Mutations in a minibinder against quinol monooxygenase YgiN

The starting design is a 94-residue minibinder that lays its second helix across strands and helices of its target, the quinol monooxygenase YgiN from Actinomycetes. All structures and binding outcomes here are computed, not measured.

Target sequence: MFALVVRFNLTDDDAAARFDALVADLLPQIAAHEPGTLTYAVHTVHDAPLSRLFYESYRDRDAHAEHERQPHTAHFLQAKDALLVDARVEFLTPTGSGT

Starting binder: GKPLTPKEEAEFKRKLGEKGLKDGRKELKAYMKKNPGHTADSVELKALEIYMNFRLAARNKMRRALITDKKVYQAFLYKVRAAYQALAVELYNQ

Backbone model:
């Protein structure tokens, strides 16, 4: 399993609304076309209304590469760029799950 | 602002990639020093993580410089990704 988190920090409320619209378009495409994407979960962050946290898990590194090759992913990645102050990616190692 | 000339665009991309790899080298060395149990795979993964964070910042910088042709910036990013992987191999074998 290959897992990562991304923290996106958005420029203002309008950018956040536009970002959320892009995510709303993205998620059904992932669900329909990416059997190797195990979890793609988007969160708001408490007391940080201009932040979004993505938790992503893939069957393996190849499944993550396949996600990145999808047209819907390329569109999202390109369209989000103007909406960000910054972002950060961190790779994760699973240490256990209660579910 | 106005679009860069082809010469100015090439220089912008060259400088952006060179700075990314210079900063990435420092960060990867620091990772290896902090993690003496590192393996070839863990160094490669760390290099990929550093590259993905470079890519996030670089896309914004290129957009602000009016480098918006998708094929152009994807070709640049692919080339830099290969350089980060080569950097991981180089540093692990030192």
């Amino acid at each position: 399993m290959f897992a990562l988190v991304v923290r996106f920090n958005l420029t203002d409320d309008d950018a956040a609304a536009r970002f959320d619209a892009l995510v709303a378009d993205l998620l059904p495409q992932i669900a329909a076309h990416e059997p190797g994407t195990l979890t793609y979960a988007v969160h708001t962050v408490h007391d940080a209304p201009l932040s979004r946290l993505f938790y992503e898990s893939y069957r393996d590194r190849d499944a993550h590469a396949e996600h990145e090759r999808q047209p819907h992913t390329a569109h999202f990645l390109q369209a989000k760029d103007a909406l960000l102050v910054d972002a950060r990616v961190e790779f994760l190692t699973p240490t256990g799950s209660g579910t | 602002g106005k679009p860069l000339t082809p010469k100015e665009e090439a220089e912008f991309k060259r400088k952006l990639g060179e700075k990314g790899l210079k900063d990435g080298r420092k960060e990867l060395k620091a990772y290896m020093k902090k993690n003496p149990g590192h393996t070839a795979d863990s160094v490669e993964l760390k290099a990929l993580e550093i590259y993905m964070n470079f890519r996030l910042a670089a896309r914004n910088k290129m957009r602000r410089a009016l480098i918006t042709d998708k094929k152009v910036y994807q070709a640049f990013l692919y080339k830099v990704r290969a350089a980060y992987q080569a950097l991981a191999v180089e540093l692990y074998n030192q």

The binder's second helix hydrogen-bonds to the backbone of target Val89 and Phe91 and forms salt bridges with target Arg61 and Glu68, while its third helix reaches target Gln78. Each candidate mutates the reference, the best binder so far. Mutations lie in the second helix unless otherwise noted.

Is there any binding benefit from Asn60Ile, where the asparagine only grazes target Asp81?

Prediction: Yes, a large predicted benefit, making this the reference. Ile60 rests against target Leu84 and Asp86, and binder Arg64 gains a hydrogen bond to that leucine's backbone. A compact hydrophobic side chain probably seats the helix better.

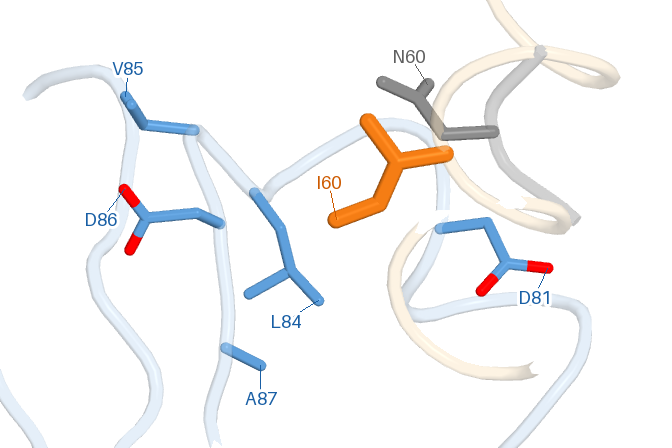
Asn60Ile near target Leu84 and Asp86, with the old side chain gray, the new one orange and target residues blue. Each close-up shows one of several predicted models, with close polar atoms joined by dashes; the text follows the consensus of the predictions, so the two can differ.

Can I order Leu45Trp with Ile60Arg without losing binding? Leu45 contacts target Arg61 and Phe91; Ile60 contacts target Leu84 and Asp86.

Prediction: No, binding likely drops sharply. Trp45 adds target Phe2, while Arg60 trades the isoleucine's contacts for target Val85, hydrogen-bonding to its backbone. Either larger residue could disturb the fit.

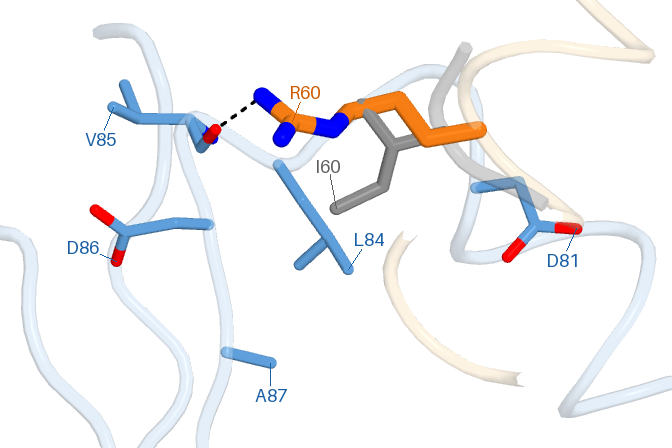
Ile60Arg near target Leu84, Val85 and Asp86.

In which direction does Leu56Tyr push binding, given that leucine lies against target Ala87, Arg88 and Val89?

Prediction: Nowhere; it should stay put. The ring exchanges target Arg88 for Val6, Phe8 and Lys80, with no evident advantage.

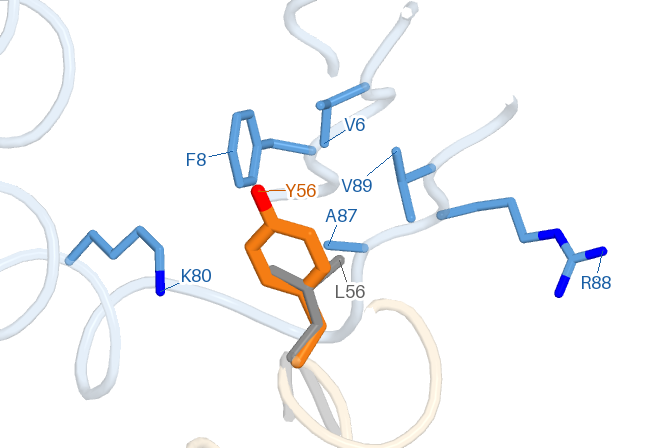
Leu56Tyr near target Val6, Phe8 and Lys80.

Does Glu49Thr with Arg81Asn bring any benefit? Glu49 hydrogen-bonds to target Phe91's backbone; third-helix Arg81 brushes target Glu68.

Prediction: None; the pair is a large predicted liability. Thr49 still touches target Phe91 without the hydrogen bond, a plausible cause, though Asn81 also lacks a stable partner.

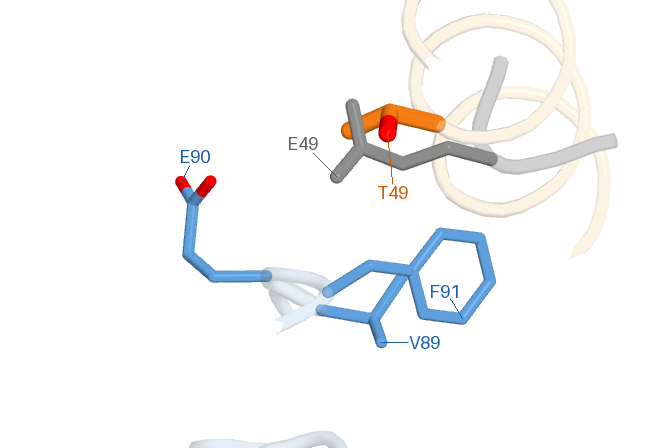
Glu49Thr near target Val89, Glu90 and Phe91.

Is Glu49Phe alone safe to order, replacing that same partner of target Phe91?

Prediction: No, binding likely drops. The ring meets target Phe2 and Phe91 but cannot hydrogen-bond. Binder Leu45 and Leu48 also lose target Phe91, suggesting crowding.

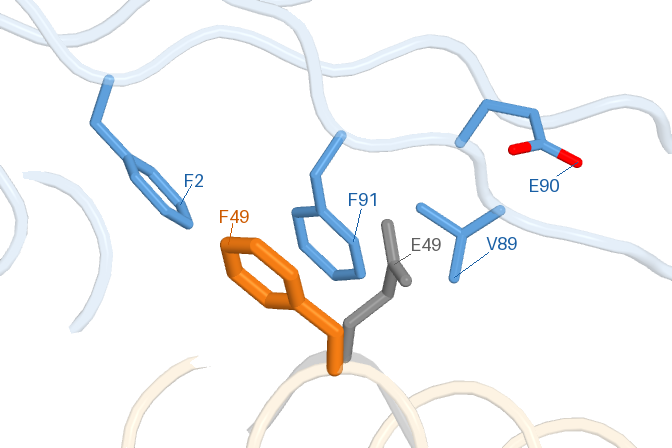
Glu49Phe near target Phe2 and Phe91.

Which way do Leu45Trp and Ile60Tyr push binding? The leucine touches target Arg61 and Phe91, the isoleucine target Leu84 and Asp86.

Prediction: Steeply downward, as modelled. The binder cannot be placed reliably, so no contacts explain the result.

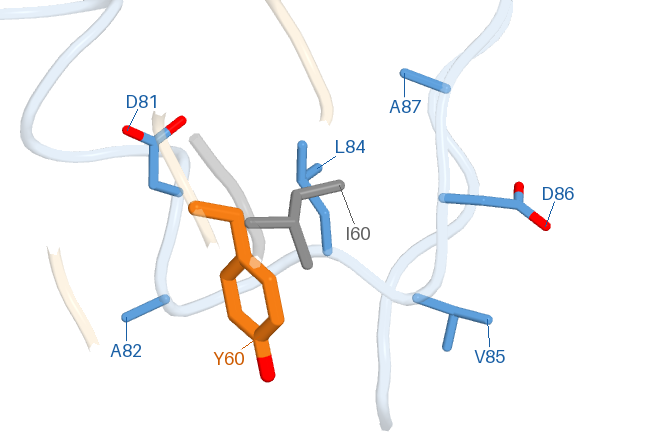
Ile60Tyr near target Leu84 and Asp86.

Is anything gained from Leu45Phe with Leu48Ile? Both leucines touch target Phe91, and Leu45 also meets target Arg61.

Prediction: No, they are a predicted liability. Those contacts persist and Phe45 adds target Phe2, but binder Met52 loses target Val89. The altered shapes may unsettle the helix.

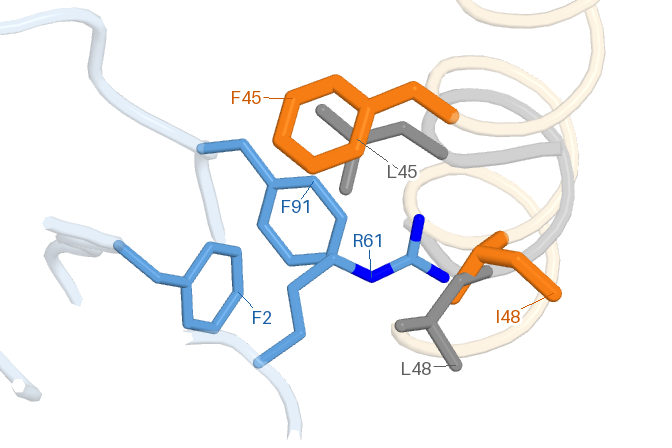
Leu45Phe and Leu48Ile near target Phe2, Arg61 and Phe91.

Can I order Glu49Asp with Arg64Glu without worry? The original residues hydrogen-bond to the backbone of target Phe91 and Leu84, respectively.

Prediction: No, binding likely falls far, and no dependable placement emerges. Aspartate may be too short for its bond, and glutamate cannot replace arginine as a donor.

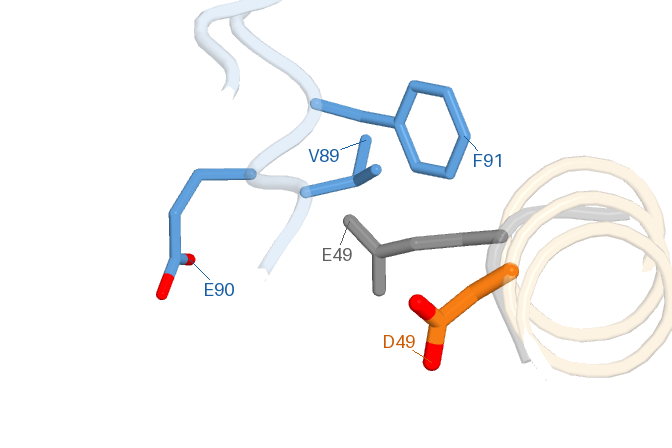
Glu49Asp near target Glu90 and Phe91.

Where do the third-helix mutations Lys70Glu and Tyr73Lys send binding? Lys70 skims target Ala74 and Gln78, and Tyr73 leans on that glutamine.

Prediction: Upward, as computed, and both join the reference. Glu70 settles against target Gln78, while Lys73 just reaches target Asp81. The charges may suit this surface better, but neither mutation is tested alone.

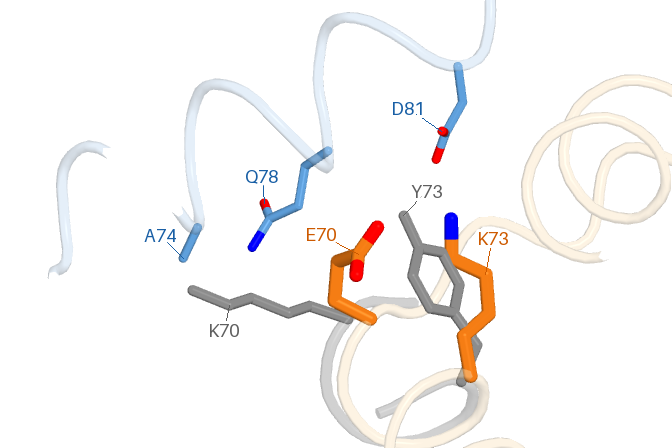
Lys70Glu and Tyr73Lys near target Ala74, Gln78 and Asp81.

Is there any benefit from Arg64Leu with Glu70Gln? Arg64 now hydrogen-bonds to the backbone of target Leu84 and Val85; Glu70 contacts target Gln78.

Prediction: None; a large loss is expected. Leu64 has no lasting contact, Gln70 only grazes its partner, and the binder shifts, bringing its Lys61 to target Asp81 and Leu84. Losing the arginine may loosen this end.

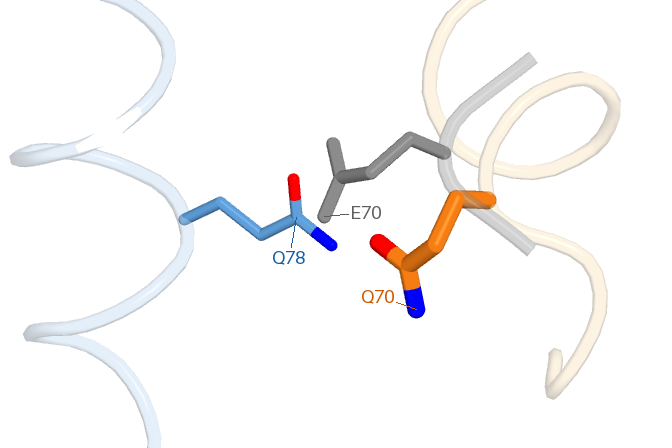
Glu70Gln near target Gln78.

Can I safely order Leu56Glu with Arg63Ser? Leu56 lies along target Ala87 to Val89, and Arg63 against target Asp81 and Ala82.

Prediction: Yes, binding should hold steady. Glu56 forms a salt bridge with target Lys80, perhaps offset by repulsion from target Asp81, which Ser63 still touches.

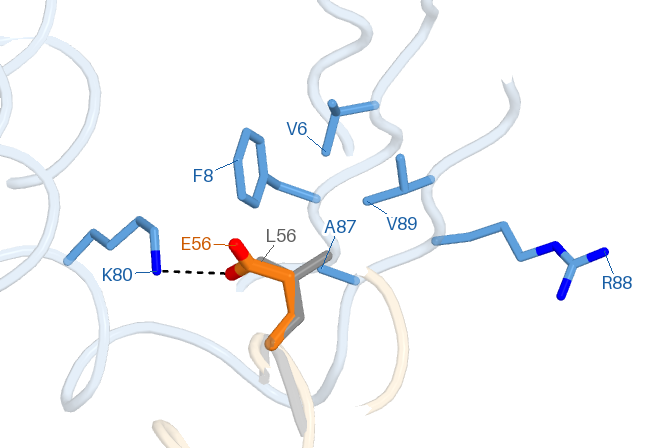
Leu56Glu near target Lys80 and Ala87.

In which direction does Arg55Phe, replacing the salt-bridge partner of target Glu68, push binding?

Prediction: Nowhere much, as modelled. Phe55 meets target Leu77, and binder Arg81 takes over the bridge, possibly compensating.

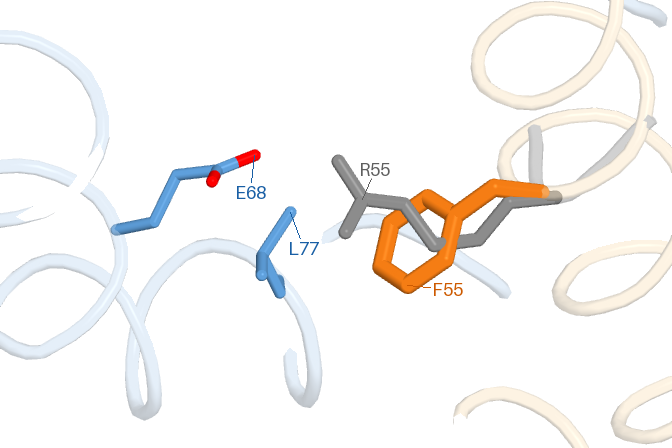
Arg55Phe near target Glu68 and Leu77.

Do Lys15Glu and Arg25Lys help, at first-helix positions with no consistent target contact?

Prediction: No benefit and no harm are expected, probably because the replacements also stay off the interface.

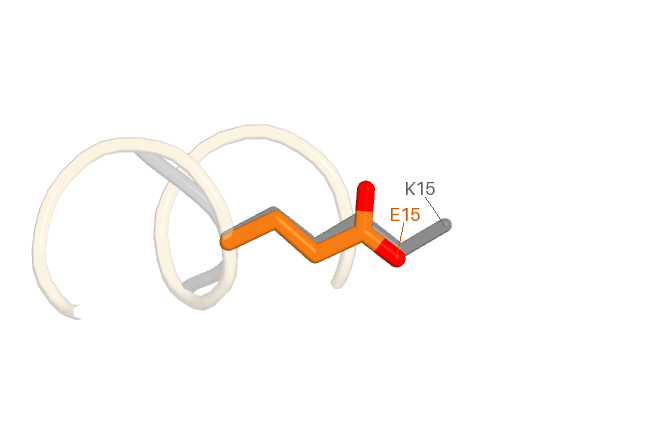
Lys15Glu, with no target residue close enough to draw.

Can I order Glu49Val with Glu70Val and keep binding? Glu49 bonds to target Phe91's backbone, and Glu70 adjoins target Gln78.

Prediction: No, a large drop is likely. The binder's position is uncertain, but valine cannot supply Glu49's hydrogen bond, which may contribute.

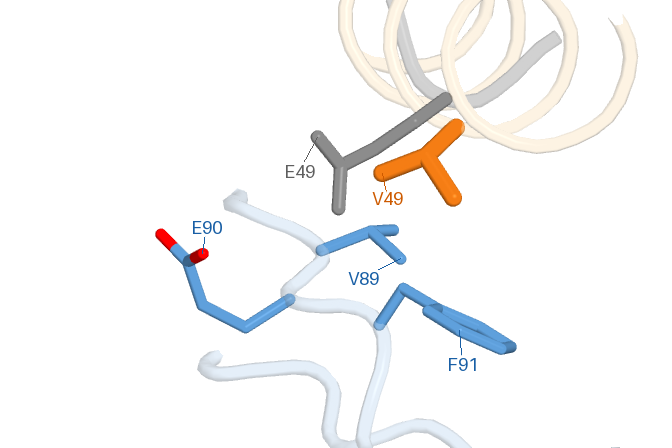
Glu49Val near target Glu90 and Phe91.

Which way do Leu48Thr and Arg59Lys move binding? Leu48 touches target Phe91; Arg59 forms a salt bridge with target Asp81, close to target Lys80.

Prediction: It should stay put. Lys59 preserves the charge and contacts, while Thr48 adds a hydrogen bond to target Arg61 without evident gain.

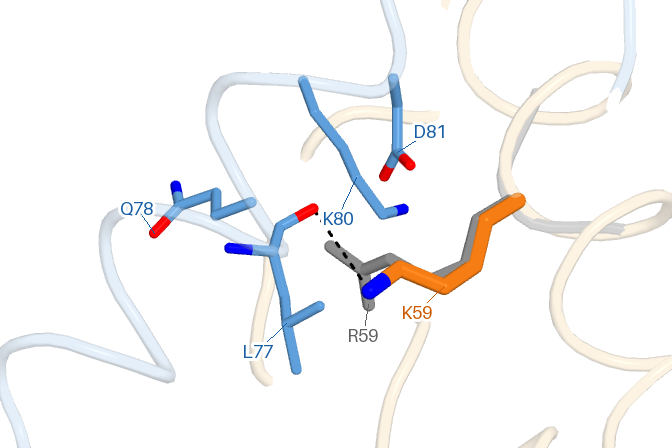
Arg59Lys near target Lys80 and Asp81.

Is there any benefit from Leu48Asp with Arg63Ala? Leu48 meets target Phe91, and Arg63 meets target Asp81 and Ala82.

Prediction: Yes, a predicted benefit, and both enter the reference. Asp48 leaves target Phe91 for a salt bridge with target Arg61, while Ala63 retains target Asp81. The bridge is a plausible reason, though the mutations' effects are not separated.

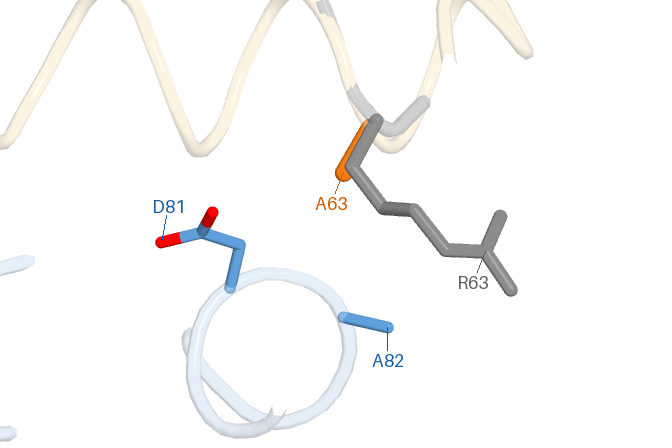
Arg63Ala near target Asp81 and Ala82.

Is Arg55Met with Arg64Lys safe to order? Arg55 pairs with target Glu68, and Arg64 bonds to target Leu84's backbone.

Prediction: Yes, binding should hold steady. Met55 disengages, and binder Arg81 again supplies the bridge. Lys64 only brushes target Leu84 and Val85, so positive charge may matter more here than the hydrogen bond.

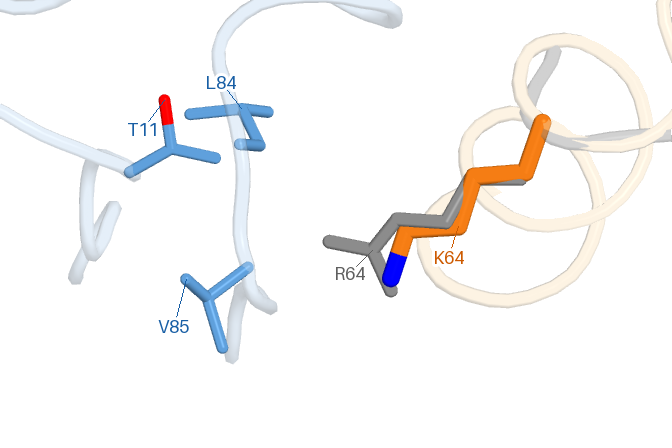
Arg64Lys near target Thr11, Leu84 and Val85.

In which direction does Ala63Met push binding, where alanine touches target Asp81?

Prediction: Nowhere, by computation. Methionine adds target Ala82, a contact that seems to matter little.

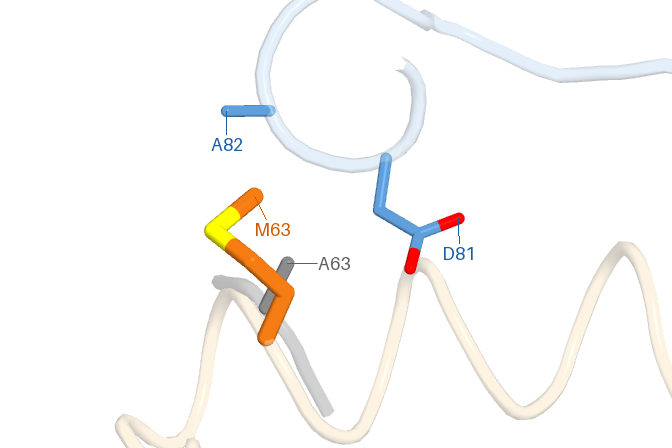
Ala63Met near target Asp81 and Ala82.

The best design overall carries Leu48Asp, Asn60Ile, Arg63Ala, Lys70Glu and Tyr73Lys. It has a confidently modelled interface and is predicted to bind far better than the start.

Final binder: GKPLTPKEEAEFKRKLGEKGLKDGRKELKAYMKKNPGHTADSVELKADEIYMNFRLAARIKMARALITDEKVKQAFLYKVRAAYQALAVELYNQ

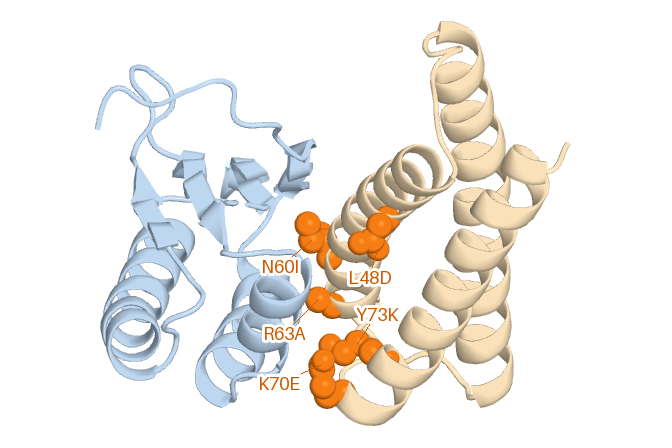
The final complex, target pale blue and binder pale orange, with side chains that differ from the start as orange spheres.

Against this target, the predictions favor a helix held along the stretch from target Leu84 to Phe91. Binder Ile60 provides the clearest gain, Leu45 and Met52 give hydrophobic cover to target Phe91, and Glu49 and Asn53 hydrogen-bond to the target backbone. Around them, the favored binder has acidic Asp48 facing target Arg61, Glu70 beside target Gln78, and positive side chains at 59 and 64, though this evidence comes from paired mutations. Binder positions 55, 56 and 63 tolerate variety. The predictions argue against replacing Glu49 and, less directly, against aromatics at 45, bulky residues at 60 and loss of the positive charge at 64.